Designing a minibinder for a YadA-like protein from Avibacterium

The target, a YadA-like family protein from Avibacterium or possibly one domain of it: MKDTDVTNLGQVKSMISGSESRLNSKIDKTDRKLRAGVAGATAIASIPQATMPGRGLVGLGVASYGGQNAVAVGYSRISDNNKVIIKLNAGTNSQGDYSVGAGIGYQW

The starting binder, a 67-residue miniprotein: SNEPLTVILPAKGKSPEMIKAMVNATKSMLRIIKKLGIKVDELPLETDLPKKDAEKIKKEFKEILNQ

This is the structural model for those sequences.
């Protein structure tokens, strides 16, 4: 059966209103999730780093952005010869999303 | 080689909910550290939590690394 049935004006208005409501809800949710993502990245950026050769450190970062919050935790270590730095980070935010990151550096 | 792993947990000015989130996040990282095979000989805890709370949390952290 083709969609040849005539739909009255009330049915069309109802379909459009329903689609707009769903789209607006998705936009609002996406906005909140993206703001929470920024908070998460900021929290990771705020984690203190190990500063002593041959030692490891677990630190924490917290952040807010656009009404969203995040907490992040990081592990860092400096090699015994003070040349290699590693990092491993993870964060969560008020929208329930997670982020992870890792890094390696060389210093002389 | 095995080295001390310092945990820094600043609690001043944080809500109880934020402190709980910070403790849980630390536990999750310690589980990852253990899963990666990183051996931890000492676990110094730098925190401004009350002494009883700090000792309880340090004990919980050590248990994670010993599992």

The site is a largely nonpolar stretch of the target's strands, including G54 to L60 and V73 to Y75. The binder lays its first strand alongside, with backbone hydrogen bonds from P4, T6 and Q8's starting counterpart I8 to target G56 and V58. Its first helix covers the neighboring surface, from target V62 across to Y75. All the structures and binding changes here come from a computational model that judges predicted interfaces, and none is measured.

1. We begin with P44T, in the binder's second strand, where the proline makes no consistent contact with the target. The candidate comes out ahead in the prediction and is carried forward. T44 only brushes target R55, but binder E3 now meets target G56 and forms hydrogen bonds to its backbone and to Y75. The benefit may be indirect, with the loss of a rigid proline letting the binder settle differently.

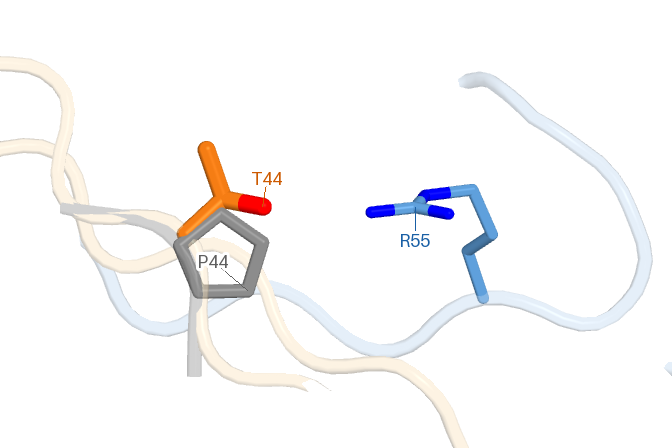
P44T near target R55, with the old side chain in gray, the new one in orange and the target in blue. Throughout, dashed lines are the polar contacts of just the one model drawn; only those that persist from model to model count as bonds in the text.

2. A21K lies in the binder's first helix, where the alanine grazes target V71. Computed binding goes up, and the lysine joins T44 in the best design so far. K21 has no lasting contact with the target, so the contacts don't explain the gain.

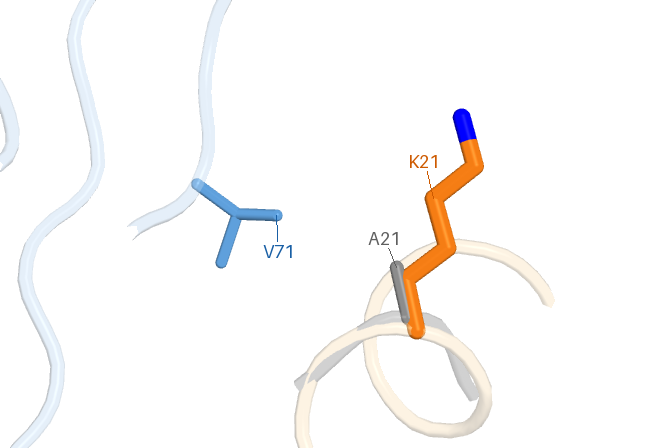
A21K, shown with target V71.

3. V7H changes a valine in the binder's first strand that rests against target V58. This candidate falls far behind in the prediction, and the model cannot place it with confidence. A larger, polar ring probably fits poorly against that nonpolar valine.

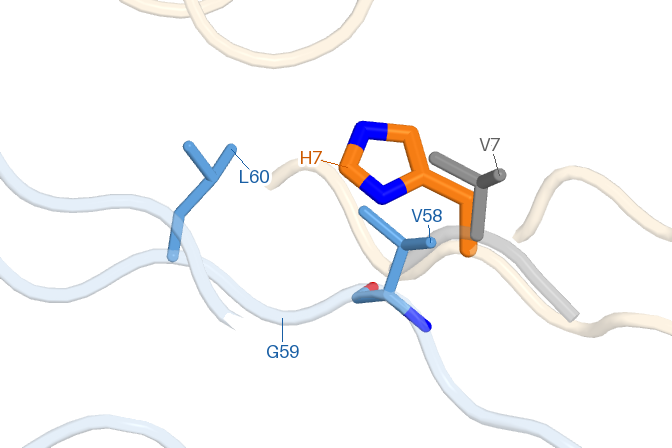
V7H beside target V58, G59 and L60.

4. Next door is I8Q. The isoleucine leans on target L57 and shares a backbone hydrogen bond with V58. Computed binding rises, so we keep the mutation. Glutamine preserves both interactions, and binder M18 picks up a contact with target V71. Perhaps its flexible stem covers L57 well enough while the helix adjusts, though the link is uncertain.

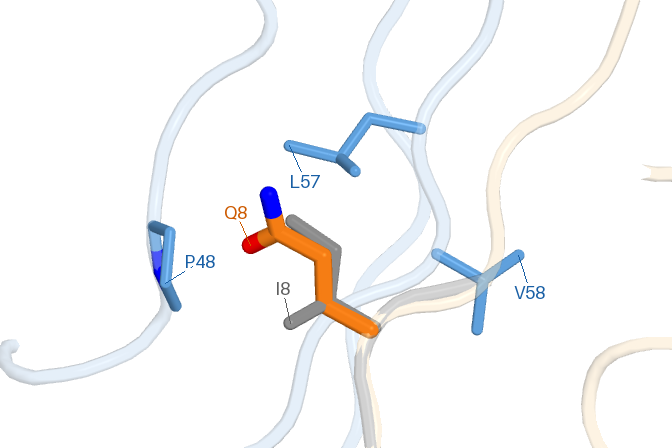
I8Q among target P48, L57 and V58.

5. E3K reverses a charge in the binder's opening loop. The glutamate now lies against target Y75 and R77, forms a salt bridge with R77, and hydrogen-bonds to Y75 and the G56 backbone. The prediction comes out about level, and E3 stays. Lysine gives up those interactions and puts a positive charge near R77. The contacts alone would suggest a penalty, so this polar network may contribute less than it appears to.

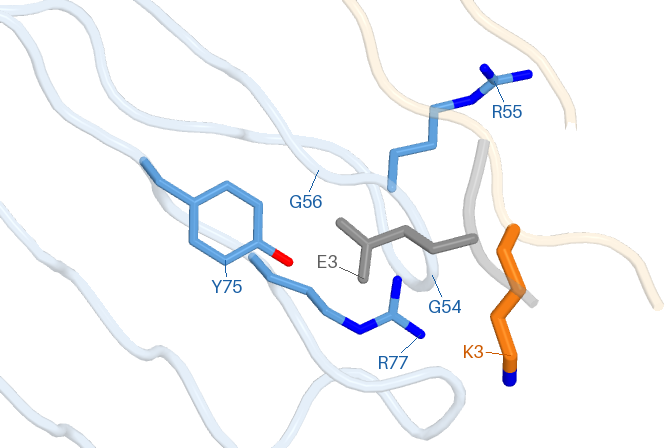
E3K with target G54, R55, G56, Y75 and R77.

6. With A25F we return to the binder's first helix, at an alanine that sits against target V73. Computed binding drops sharply, and no reliable arrangement of the complex emerges. The helix probably passes too close to the target here to accommodate a phenyl ring.

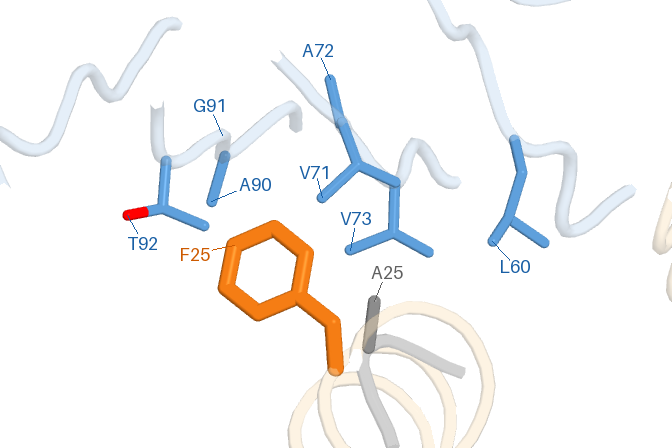
A25F and the surrounding target residues, including L60, V71, V73 and T92.

7. Two turns along the helix, I33T replaces an isoleucine that contacts target Y75. The candidate comes out well behind in the prediction, with its position on the target uncertain. Threonine keeps the branched shape but is smaller and polar, so it likely offers the tyrosine ring too little hydrocarbon surface.

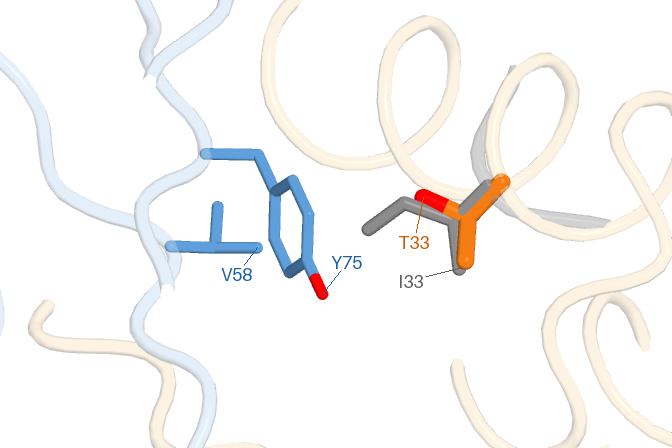
I33T, laid onto the earlier design's pose, with target V58 and Y75.

8. L30V shortens a leucine in the same helix that makes only glancing contact with target V58. Computed binding goes down a long way. V30 has no regular target contact, and binder E3 no longer rests against Y75. So large an effect suggests that leucine supports the binder's own structure, and valine is also less suited to a helix.

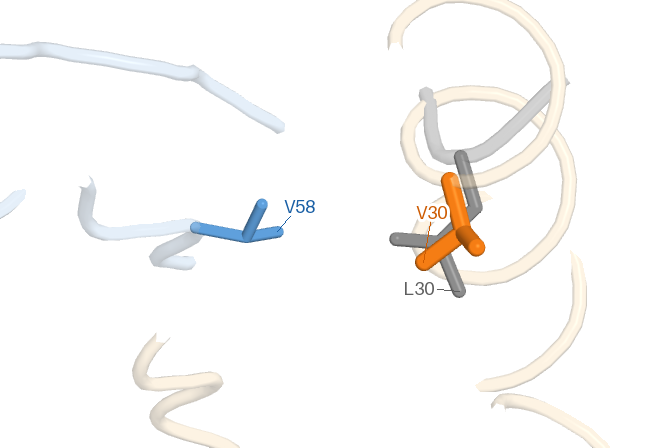
L30V, shown with target V58.

9. I33W puts tryptophan in place of the binder isoleucine that meets target Y75. The prediction puts it far behind the best design so far, without a trustworthy bound structure. Taken with the threonine result, this suggests that the position needs a nonpolar side chain of about isoleucine's size.

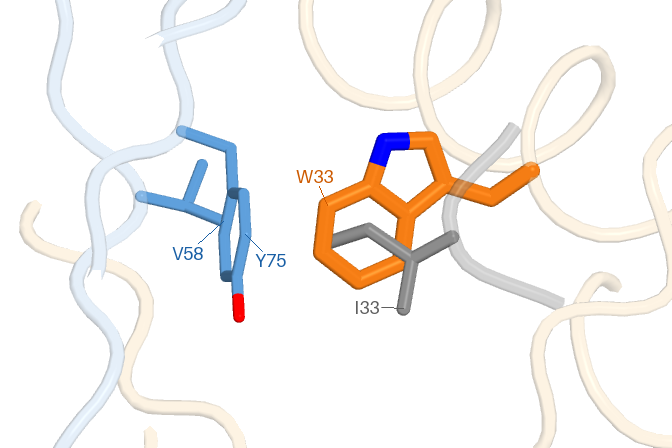
I33W near target V58 and Y75.

10. M29L alters a methionine in the binder's first helix that reaches target V58, V73, G74, Y75 and L88. Computed binding falls steeply, and the model finds no convincing placement. Leucine is similarly hydrophobic, but shorter and branched. Methionine's flexible chain may be what lets it reach over the glycine and in among the larger side chains.

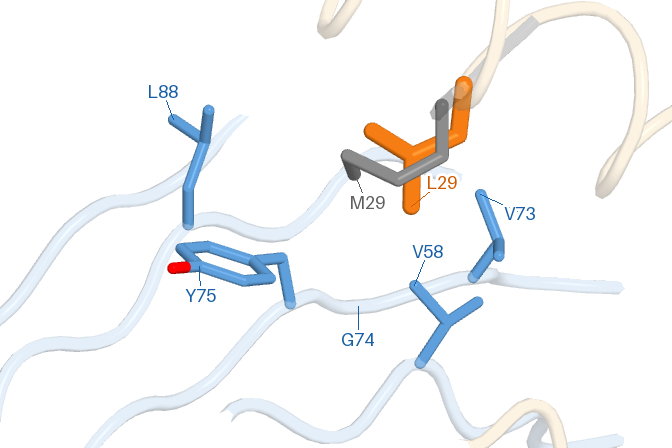
M29L with target V58, V73, G74, Y75 and L88.

11. A25Y swaps the helix alanine against target V73 for tyrosine. This candidate lands far behind in the prediction. Y25 touches target V71, V73 and T92, while binder L9 loses its contact with L60. As with phenylalanine, the ring probably disturbs a close fit, and reaching more of the target does not compensate.

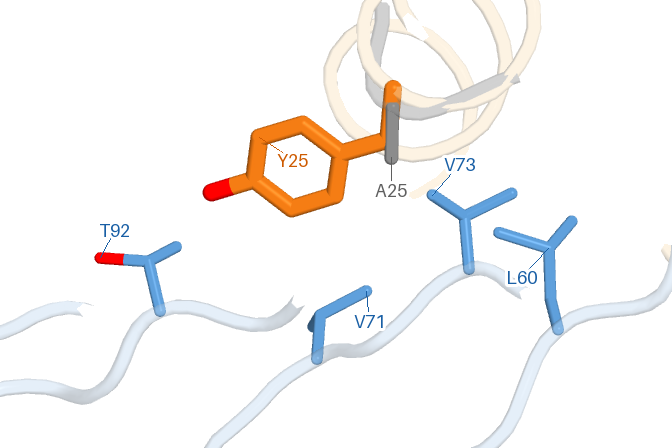
A25Y among target L60, V71, V73 and T92.

12. M22S changes a methionine in the binder's first helix that lies against target L60. Computed binding goes down. Serine still touches L60, but a small polar side chain presumably buries less of that leucine than methionine does.

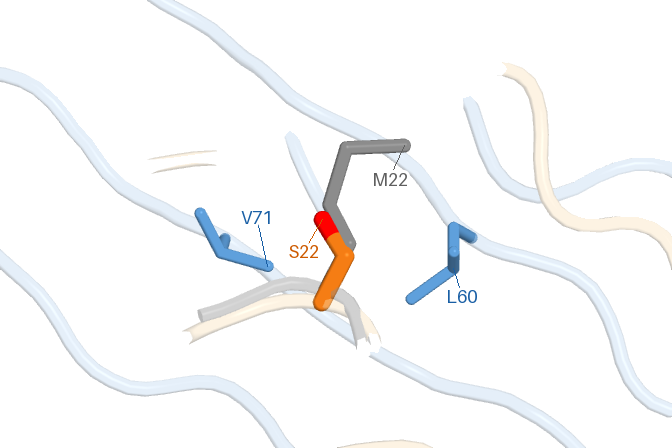
M22S with target L60 and V71.

13. V7A trims the binder's strand valine that contacts target V58. Computed binding is essentially unchanged, and we keep the valine. Alanine only skims V58, and binder L9 again loses L60, so that lost contact alone is unlikely to explain the A25Y result. Position 7 seems to accept a smaller nonpolar residue much more readily than a bulky polar one.

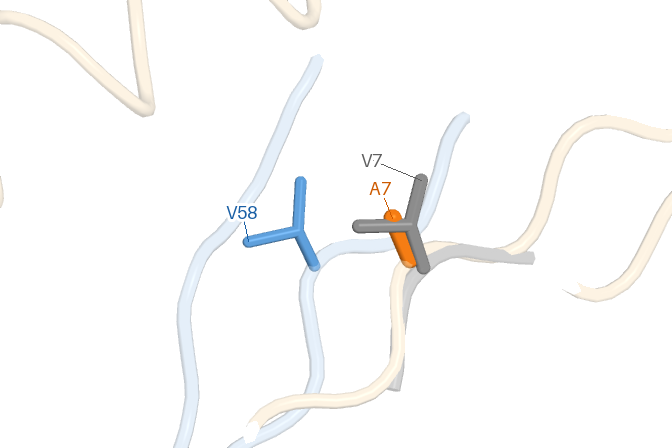
V7A next to target V58.

14. In M29V, valine replaces the helix methionine that spans target V58, V73 to Y75, and L88. The candidate trails by a wide margin in the prediction, and its binding mode is unresolved. Valine is shorter still than leucine and also branched, which fits the idea that this position needs reach.

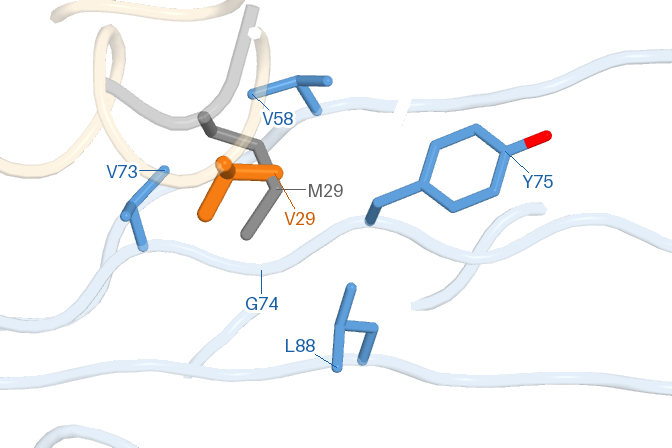
M29V and target V58, V73, G74, Y75 and L88.

15. L5F is in the binder's first strand, where leucine nestles against target G56, L57, V58 and Y75. Computed binding goes down heavily, and the model cannot settle on a dependable complex. A rigid aromatic ring may be too large for the space between the target's strand and Y75.

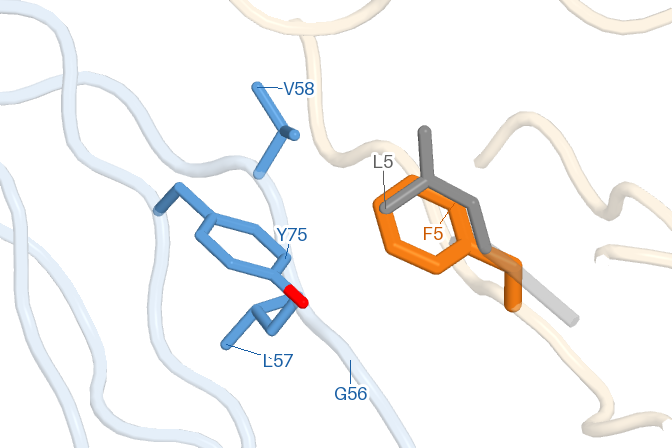
L5F with target G56, L57, V58 and Y75.

16. L5I exchanges that same leucine, with its contacts to target G56 through V58 and Y75, for its isomer. It comes out far behind in the prediction. I5 retains G56 and Y75 but loses L57 and V58. Size and hydrophobicity are the same, so the likely cause is shape, since isoleucine branches closer to the backbone.

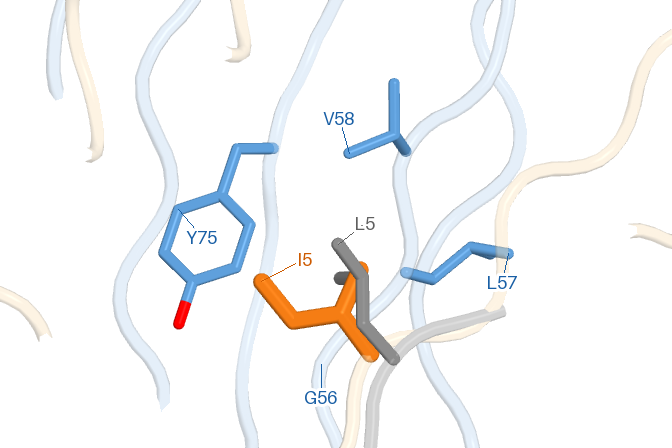
L5I beside target G56, L57, V58 and Y75.

17. Q8H changes the binder's strand glutamine, which touches target L57 and makes a backbone hydrogen bond to V58. Computed binding takes a large fall. The hydrogen bond survives, but the L57 contact is gone. Both isoleucine and glutamine offer aliphatic carbons to that leucine, which histidine's stiff ring apparently cannot position as well.

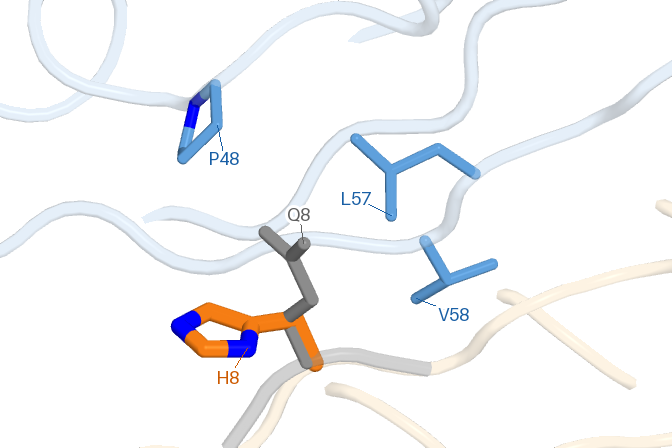
Q8H with target P48, L57 and V58.

18. P4F sits just before the binder's first strand, where proline rests on target R55 and makes a backbone hydrogen bond with G56. The candidate comes out behind in the prediction. Phenylalanine keeps both interactions, so the contacts don't account for the loss. Proline's rigidity may help hold the backbone ready for pairing.

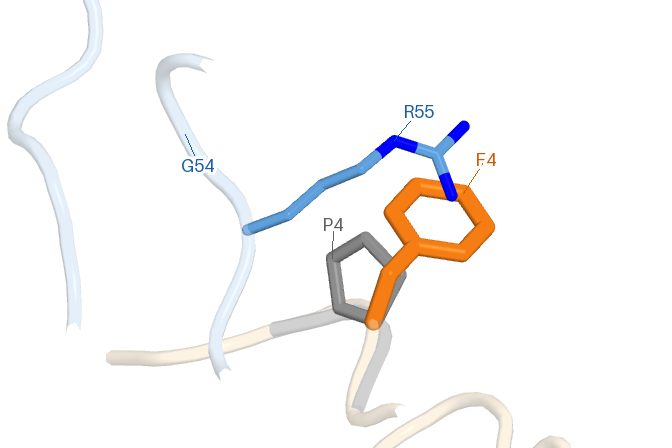
P4F near target G54 and R55.

19. M29S puts serine in place of the helix methionine that touches target V58, V73, G74, Y75 and L88. Computed binding drops substantially, and the bound arrangement is again in doubt. Serine has neither length nor much nonpolar surface, so it probably leaves this patch unfilled, in line with the leucine and valine results.

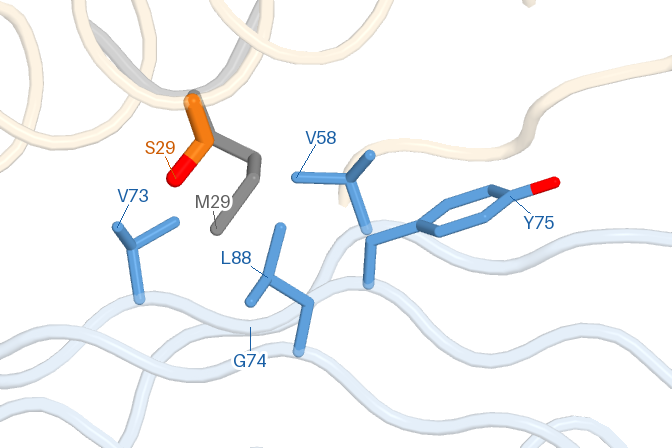
M29S among target V58, V73, G74, Y75 and L88.

The best design overall carries I8Q + A21K + P44T. It comes out far ahead of the starting binder in the prediction, and its interface is modelled with confidence.

Its sequence: SNEPLTVQLPAKGKSPEMIKKMVNATKSMLRIIKKLGIKVDELTLETDLPKKDAEKIKKEFKEILNQ

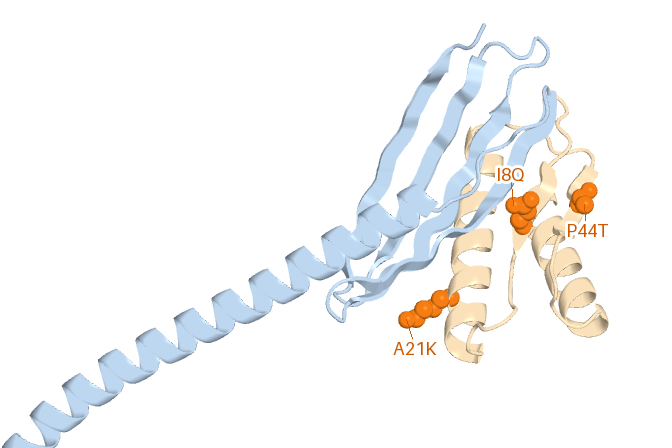
The whole final complex, with the target in pale blue, the binder in pale orange and the side chains that differ from the start as orange spheres.

So what does this target want? The predictions favor a binder strand that pairs with the target's backbone at G56 and V58, backed by a helix that fits closely over the nonpolar surface. Binder L5 and M29 appear central, and both meet target V58 and Y75. Position 5 favors leucine's particular shape, and position 29 favors methionine's long, unbranched chain. Around them, the model prefers isoleucine at 33 against target Y75, a small alanine at 25 against V73, methionine at 22 against L60, and leucine at 30, probably for support.

Along the binder's strand, the predictions favor proline at 4, valine or alanine at 7, and glutamine at 8, where it keeps contact with target L57. Threonine at 44 and lysine at 21 improve computed binding with little or no direct contact, while reversing the charge at 3 makes little predicted difference.

The changes to avoid, by these predictions, are aromatic rings at binder positions 4, 5, 25 and 33, histidine at 7 or 8, and shorter or more polar side chains at 22, 29, 30 and 33. Even swapping one hydrophobic residue for a similar one can cost a great deal of computed binding where the fit is close.